Biochemist: Which surface of the target does this 67-residue minibinder cover? The target is a bacterial ribosomal protein L7Ae/L30e/S12e/Gadd45 domain-containing protein, possibly just one domain of it.

Target: MSEQDLPRLNPSAQLSALLGIGCRSGATVVGLSAVRRAKGLALVFASSELAQRTLRELARLERGGTRVFQVQAMEVLTQGFGREDAHVIGVLRGDLARGLAKHIEEQES

Starting binder: SRAELNFLRVMHRITLEIIEEEKRKMAELGASESDRRFLAFLQRNARRFAVDIPEMEVEVAIEEARQ

Structural biologist: A largely helical one. The binder's two helices cover a hydrophobic patch around target Ala17, Leu18, Ile21 and Leu96, bordered by charged Arg24, Asp95, Arg98, Lys102 and Glu106. Every structure, and every gain, loss or tie in binding, is a computed estimate rather than a measurement.

Biochemist: With the starting binder as parent, what's the verdict on serine 34 to asparagine, phenylalanine 41 to alanine and phenylalanine 49 to asparagine?

Structural biologist: Ser34 hydrogen-bonds to target Arg98. Both rings touch target Ile21, with Phe41 also reaching Leu96 and Phe49 reaching Arg24. The prediction is very unfavourable, with much weaker binding. No reliable pose emerges, plausibly because so much hydrophobic surface disappears.

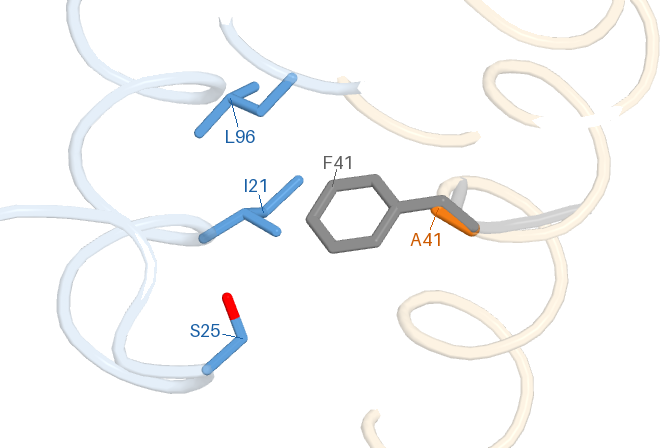
Phenylalanine 41 to alanine on the parent's pose, with the old side chain gray, the new one orange, and target Ile21, Ser25 and Leu96 blue. Here and below, any dashes link polar atoms that lie close in one sampled model; some don't hold up in repeat predictions, and the text doesn't count them.

Biochemist: Do isoleucine 14 to threonine and glutamate 21 to glutamine push affinity up or down?

Structural biologist: Ile14 rests on target Ala13, Gln14 and Ala17, and Glu21 lies near target Glu106. Predicted affinity goes up, making this mutant the parent. Thr14 keeps those contacts, and Gln21 hydrogen-bonds to target Gln14. That bond and reduced repulsion may help, although binder Glu22 now approaches target Glu106.

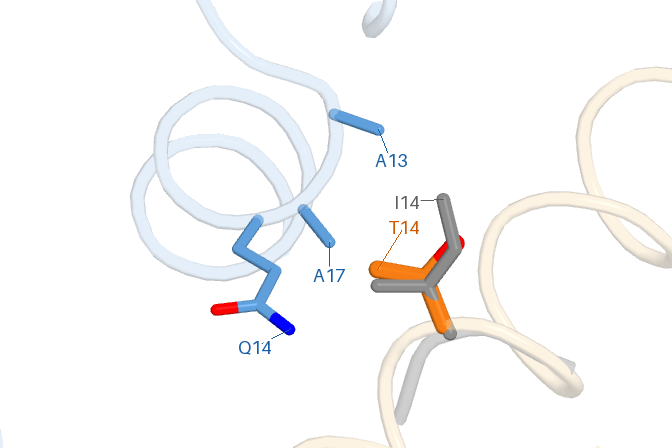
Isoleucine 14 to threonine, beside target Ala13, Gln14 and Ala17.

Biochemist: Would the binder lose grip with threonine 14 to methionine, lysine 25 to tyrosine and phenylalanine 38 to glutamine?

Structural biologist: Thr14 sits as described, Lys25 salt-bridges to target Glu106, and Phe38 covers target Leu18, Leu96 and Gly99. Yes, its modelled grip loosens greatly, leaving its placement uncertain. Putting a polar amide on that hydrophobic patch is one possible cause.

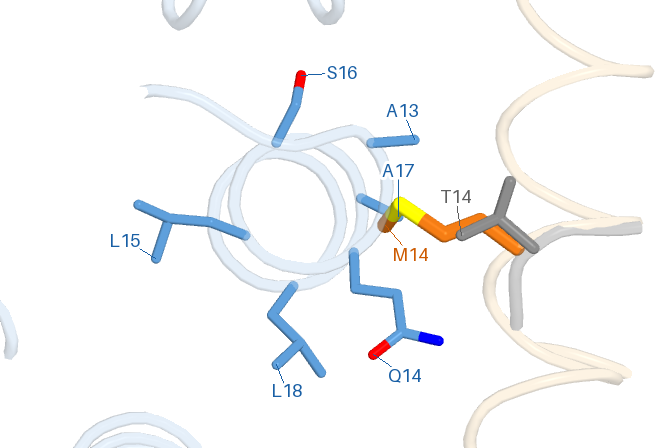
Threonine 14 to methionine on the parent's pose, near target Ala13, Gln14 and Ala17.

Biochemist: How do phenylalanine 7 to leucine, threonine 15 to tyrosine and phenylalanine 49 to tyrosine alter recognition?

Structural biologist: Phe7 lies against target Gly80, Thr15 against target Ile21, and Phe49 against target Ile21 and Arg24. Predicted recognition worsens sharply. There is no dependable pose, though Tyr15 may crowd the interface.

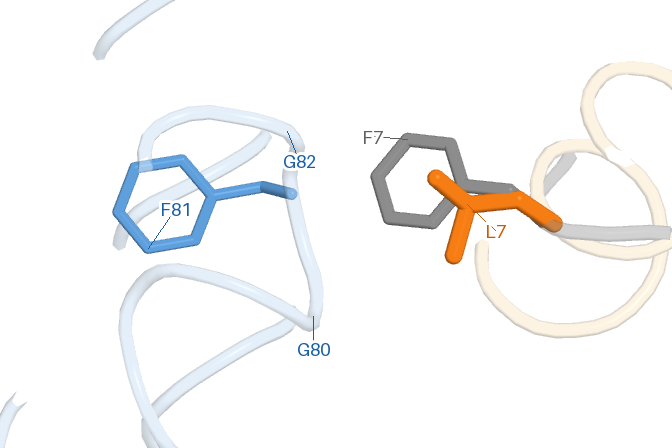
Phenylalanine 7 to leucine on the parent's pose, near target Gly80, Phe81 and Gly82.

Biochemist: What's the verdict on glutamate 17 to isoleucine with phenylalanine 41 to tyrosine?

Structural biologist: Glu17 has no lasting target contact, while Phe41 meets target Ile21 and Leu96. Unfavourable, with weaker predicted binding. The mutant cannot be placed reliably, so contacts don't explain the loss.

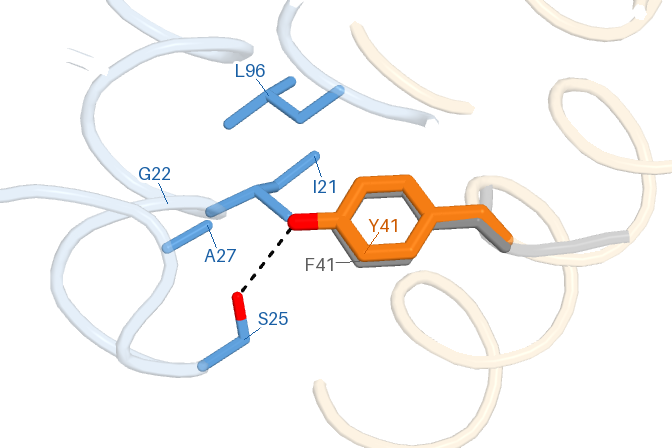
Phenylalanine 41 to tyrosine, beside target Ile21, Ser25 and Leu96.

Biochemist: Which way does affinity move with phenylalanine 7 to tyrosine, leucine 42 to phenylalanine and aspartate 52 to asparagine?

Structural biologist: Phe7 touches target Gly80, Leu42 grazes target Leu18 and Ile21, and Asp52 salt-bridges to target Arg24. Far down, the predictions say. No clear pose results; extra bulk at position 42 could disturb the packing, but nothing isolates it.

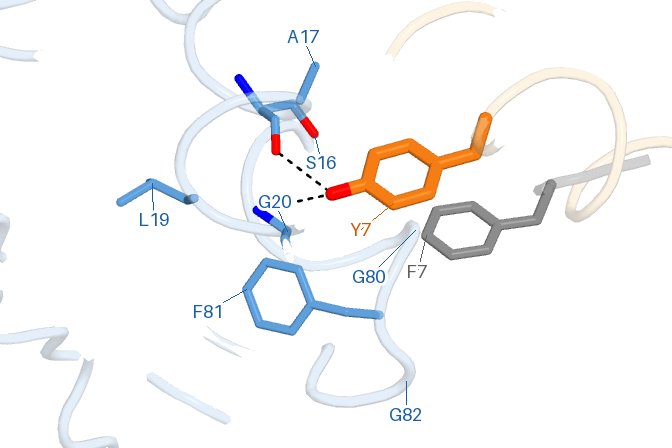
Phenylalanine 7 to tyrosine, beside target Gly20, Gly80 and Phe81.

Biochemist: Would leucine 8 to arginine, threonine 14 to tryptophan and leucine 42 to lysine cost it grip?

Structural biologist: Leu8 brushes target Arg24, Thr14 meets target Ala13, Gln14 and Ala17, and Leu42 skims target Leu18 and Ile21. Yes, a much looser grip is expected. The arrangement is unresolved, but positive charges probably suit neither the arginine nor the hydrophobic patch.

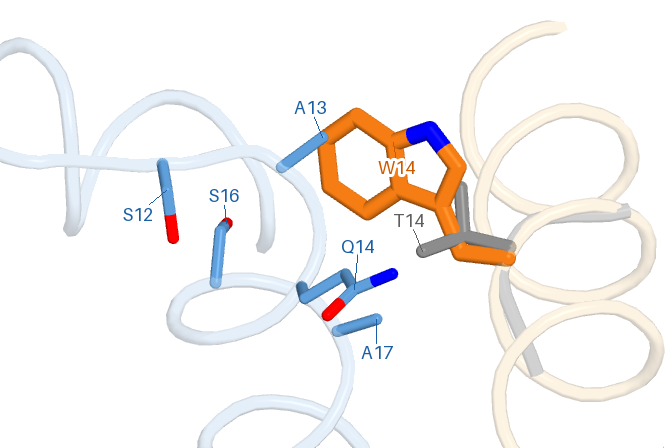
Threonine 14 to tryptophan on the parent's pose, near target Ala13, Gln14 and Ala17.

Biochemist: How does recognition respond to methionine 11 to leucine, glutamate 17 to methionine and phenylalanine 38 to lysine?

Structural biologist: Met11 lies over target Gly20, Glu17 lacks a steady partner, and Phe38 covers target Leu18, Leu96 and Gly99. Computed recognition is far worse, with no trustworthy pose. Burying a charge in place of the ring would likely be costly.

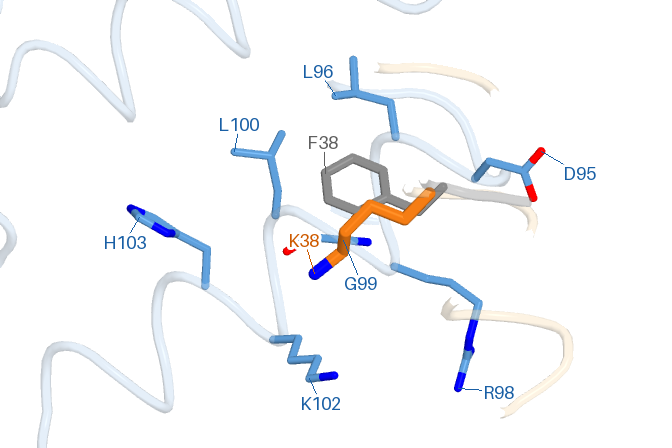
Phenylalanine 38 to lysine on the parent's pose, near target Leu96, Gly99 and Lys102.

Biochemist: What's your verdict on threonine 15 to isoleucine, phenylalanine 41 to tyrosine and phenylalanine 49 to leucine?

Structural biologist: All three touch target Ile21, with Phe41 also on Leu96 and Phe49 on Arg24. Very favourable: predicted binding improves greatly, and this becomes the parent. Ile15 spans target Ala17, Leu18 and Ile21. Tyr41 adds target Asp95 and a hydrogen bond to Ser25, while Leu49 keeps only target Arg24. Binder Met11 gains target Ala17, Ile21 and Arg24. Fuller hydrophobic packing around Ile15 seems a likely contributor, especially as Tyr41 also appears in a losing mutant.

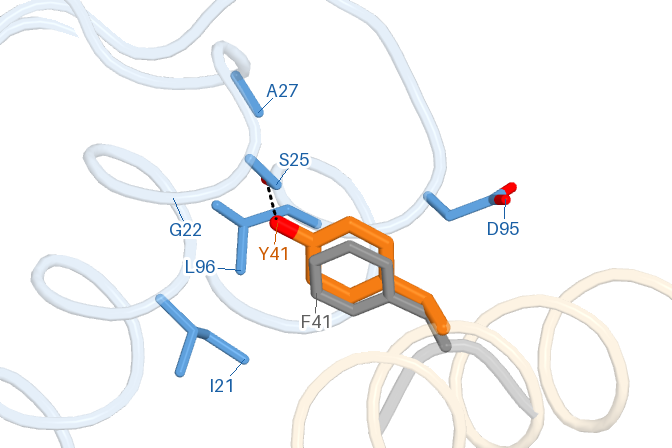
Phenylalanine 41 to tyrosine, beside target Ile21, Ser25, Asp95 and Leu96.

Biochemist: Do glutamine 21 to serine, phenylalanine 38 to leucine and leucine 42 to methionine raise or lower affinity?

Structural biologist: Gln21 hydrogen-bonds to target Gln14, Phe38 covers target Leu18, Leu96 and Gly99, and Leu42 grazes target Leu18 and Ile21. Predicted affinity falls steeply. Ser21 and Met42 make no steady contacts, and Leu38 reaches only target Gly99. Hydrophobicity without the ring's reach may be insufficient there.

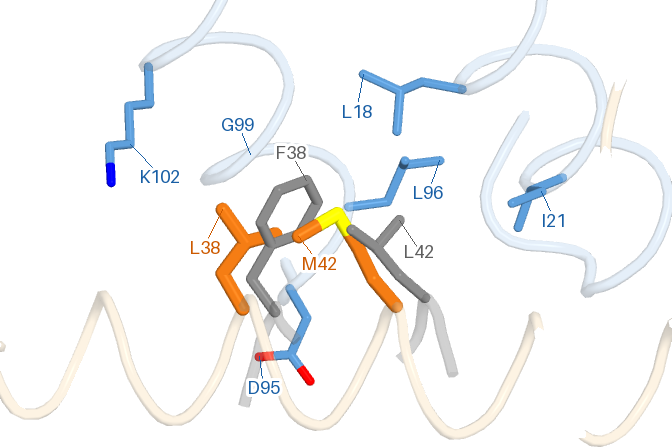
Phenylalanine 38 to leucine and leucine 42 to methionine, beside target Leu18, Ile21, Leu96 and Gly99.

Biochemist: Would grip slacken with phenylalanine 7 to histidine, threonine 14 to tyrosine and lysine 25 to tyrosine?

Structural biologist: Phe7 meets target Gly80, Thr14 touches target Gln14 and Ala17, and Lys25 pairs with target Glu106. No, modelled grip stays about the same, and the parent is kept. His7 brushes target Gln79 and Gly80, Tyr14 rests on target Ala13 and Ala17, and Tyr25 has no steady partner. The salt bridge looks dispensable, unless the other mutations compensate.

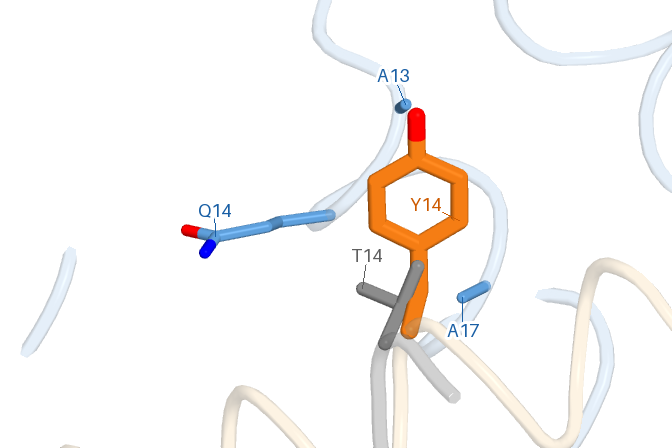
Threonine 14 to tyrosine, beside target Ala13, Gln14 and Ala17.

Biochemist: How do glutamine 21 to arginine and asparagine 45 to tyrosine change recognition?

Structural biologist: Gln21 bonds to target Gln14, and Asn45 touches target Ile21. Predicted recognition worsens greatly. Arg21 loses the bond. Tyr45 contacts target Ile21 and Ser25, while binder Ile15 and Tyr41 lose some packing, suggesting that the new ring displaces its neighbours.

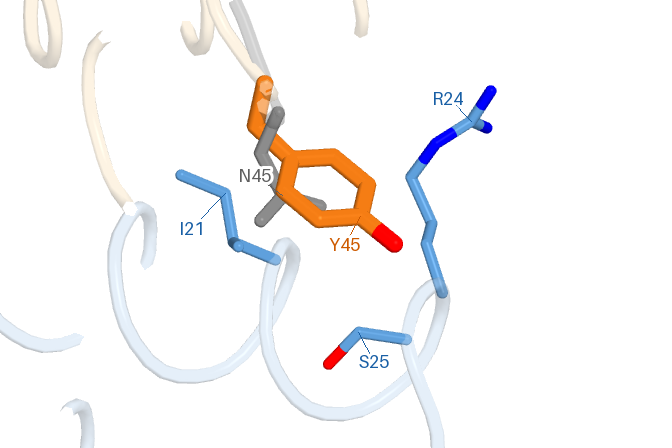
Asparagine 45 to tyrosine, beside target Ile21, Arg24 and Ser25.

Biochemist: What's the verdict on leucine 8 to glutamate, isoleucine 15 to tryptophan and arginine 37 to glutamine?

Structural biologist: Leu8 leans on target Arg24, Ile15 spans target Ala17, Leu18 and Ile21, and Arg37 salt-bridges to target Asp95. Unfavourable, with far weaker computed binding. Glu8 pairs with target Arg24, and Gln37 trades the bridge for a hydrogen bond to target Arg98. Trp15 bonds to target Ala17's backbone, but binder Met11 loses target Gly20, Ile21 and Arg24, perhaps pushed aside by the tryptophan.

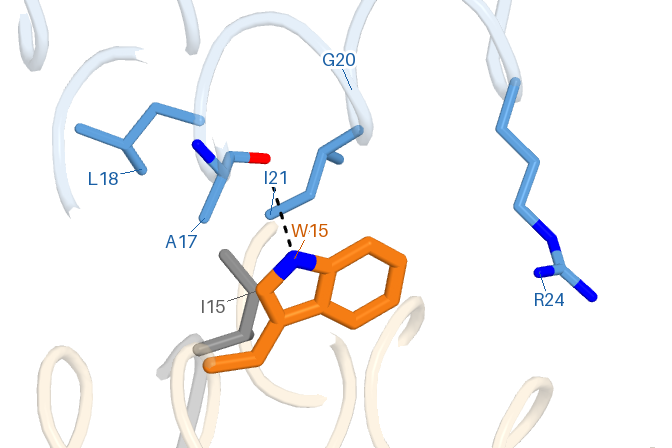
Isoleucine 15 to tryptophan, beside target Ala17, Ile21 and Arg24.

Biochemist: Is affinity pushed up or down by leucine 8 to lysine, isoleucine 18 to threonine and tyrosine 41 to aspartate?

Structural biologist: Leu8 touches target Arg24, Ile18 meets target Gln14 and Leu18, and Tyr41 covers target Ile21, Ser25, Asp95 and Leu96. Far down, by prediction, with no convincing pose. Replacing so much packing surface with polar groups probably undermines the interface.

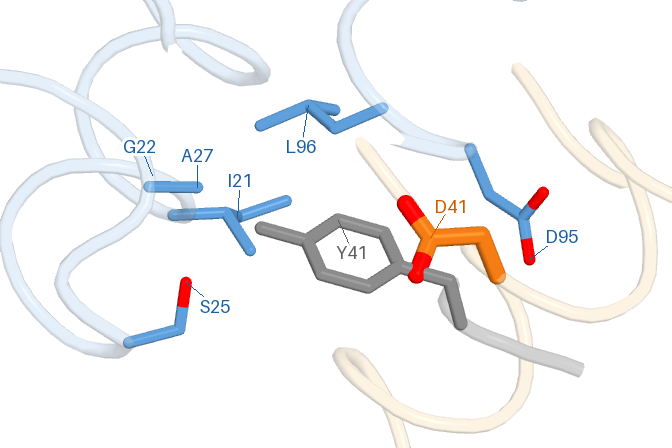
Tyrosine 41 to aspartate, beside target Ile21, Ser25, Asp95 and Leu96.

Biochemist: Would it lose grip with phenylalanine 7 to arginine, glutamate 17 to glutamine and tyrosine 41 to phenylalanine?

Structural biologist: Phe7 touches only target Gly80, Glu17 has no steady partner, and Tyr41 hydrogen-bonds to target Ser25. No, its predicted grip tightens, and this becomes the parent. Arg7 extends along target Gly80, Phe81 and Gly82, Gln17 stays unengaged, and Phe41 retains target Ile21, Ser25 and Leu96. Arginine's reach may help, and the hydroxyl appears unnecessary.

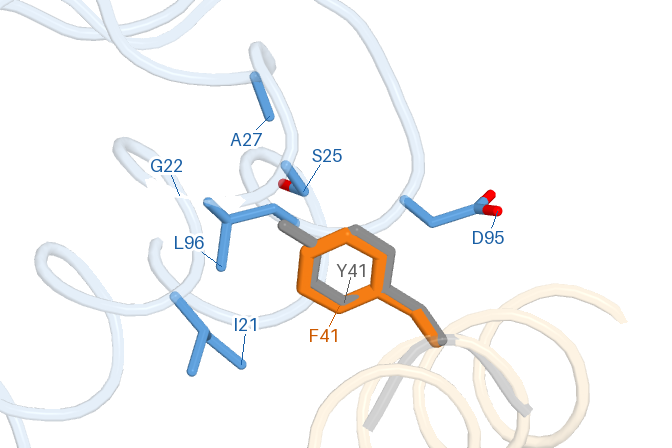
Tyrosine 41 to phenylalanine, beside target Ile21, Ser25 and Leu96.

Biochemist: What happens to recognition with arginine 37 to threonine, phenylalanine 38 to methionine and leucine 49 to phenylalanine?

Structural biologist: Arg37 pairs with target Asp95, Phe38 covers target Leu18, Leu96 and Gly99, and Leu49 meets target Arg24. Modelled recognition deteriorates sharply. Thr37 hydrogen-bonds to target Asp95 and Phe49 adds target Ile21, but Met38 loses both leucines. Binder Met11 and Gln21 shed contacts too. Again, the missing ring is a suspect.

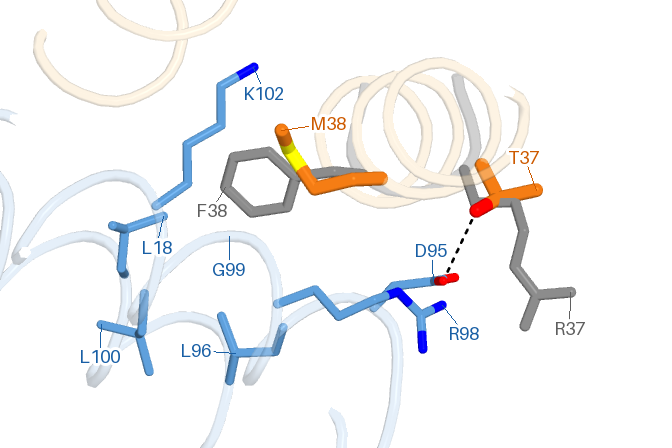
Phenylalanine 38 to methionine and arginine 37 to threonine, beside target Leu18, Asp95, Leu96 and Gly99.

Biochemist: Your verdict on isoleucine 18 to threonine, asparagine 45 to arginine and leucine 49 to glutamate?

Structural biologist: Ile18 rests on target Gln14 and Leu18, Asn45 on target Ile21, and Leu49 on target Arg24. Unfavourable: much weaker binding is predicted. Thr18 hydrogen-bonds to target Gln14 but loses Leu18. Glu49 salt-bridges to target Arg24, while Arg45 brings positive charge near it. Lost packing and repulsion may outweigh the new bonds.

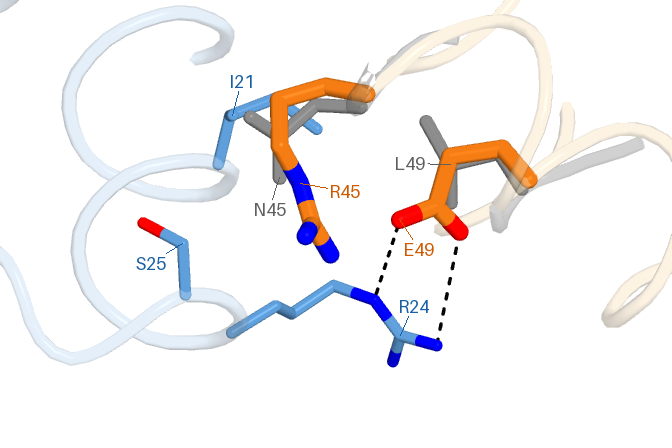
Asparagine 45 to arginine and leucine 49 to glutamate, beside target Ile21, Arg24 and Ser25.

Biochemist: Do leucine 8 to isoleucine and aspartate 52 to asparagine move affinity up or down?

Structural biologist: Both contact target Arg24, Leu8 by packing and Asp52 through a salt bridge. Neither direction, it seems from the prediction, so the parent stays. Ile8 preserves the packing, while Asn52 only grazes the arginine, suggesting that this bridge contributes little.

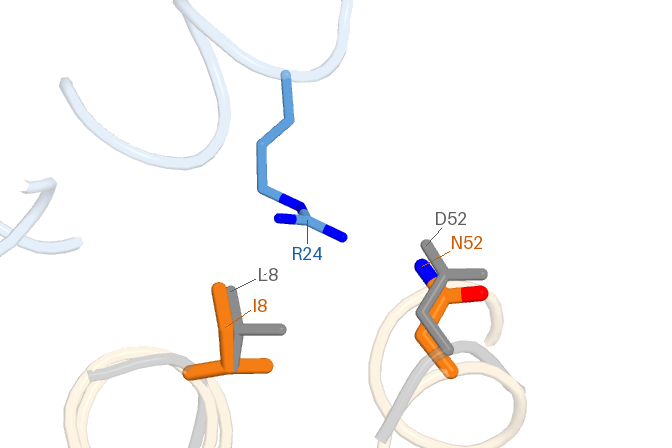
Leucine 8 to isoleucine and aspartate 52 to asparagine, beside target Arg24.

Biochemist: Would asparagine 45 to glutamine, glutamate 55 to lysine and isoleucine 62 to alanine loosen its grip?

Structural biologist: Only Asn45 steadily touches the target, at Ile21. No, predicted grip is essentially unchanged, and the parent stands. Gln45 keeps that contact, probably because it is a similar amide, and the other two remain off the interface.

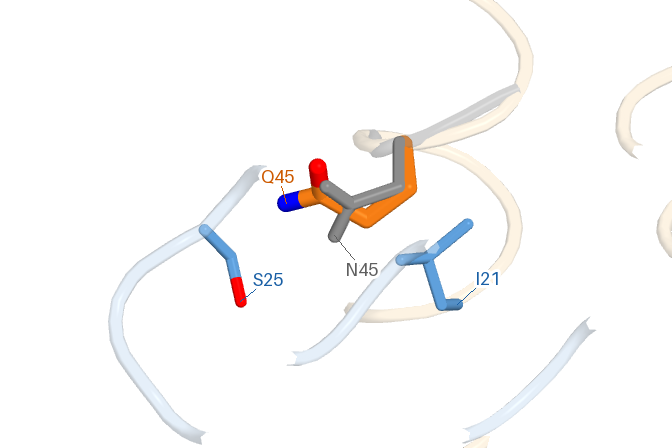
Asparagine 45 to glutamine, beside target Ile21 and Ser25.

Biochemist: Which design comes out best overall?

Structural biologist: The current parent, carrying Arg7, Thr14, Ile15, Gln17, Gln21 and Leu49. It has a confidently modelled interface and is predicted to bind far better than the start.

Its sequence: SRAELNRLRVMHRTILQIIEQEKRKMAELGASESDRRFLAFLQRNARRLAVDIPEMEVEVAIEEARQ

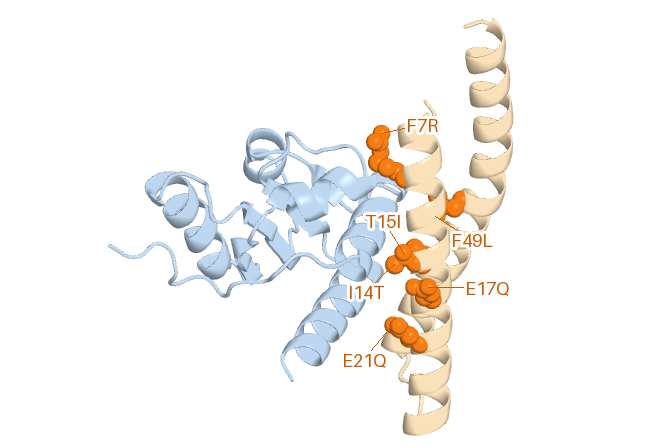
The whole final complex, target pale blue and binder pale orange, with side chains that differ from the start as orange spheres.

Biochemist: So what does this target want from a binder?

Structural biologist: The mutations come in groups, so individual roles are inferred. The predictions favour a hydrophobic centre, with binder Met11, Ile15 and Ile18 over target Ala17, Leu18 and Ile21, and rings at binder positions 38 and 41 against target Leu96. Every mutant lacking Phe38 fares far worse, whereas position 41 can take phenylalanine or, in some settings, tyrosine.

Around that centre they favour Arg7 along target Gly80 to Gly82, Gln21 bonding to target Gln14, a neutral amide at position 45, and Leu49 against target Arg24. The salt bridges from binder Lys25 and Asp52 seem optional. The predictions argue against bulky rings at binder positions 15 and 45, charges on the hydrophobic patch, and giving up central packing for extra polar bonds.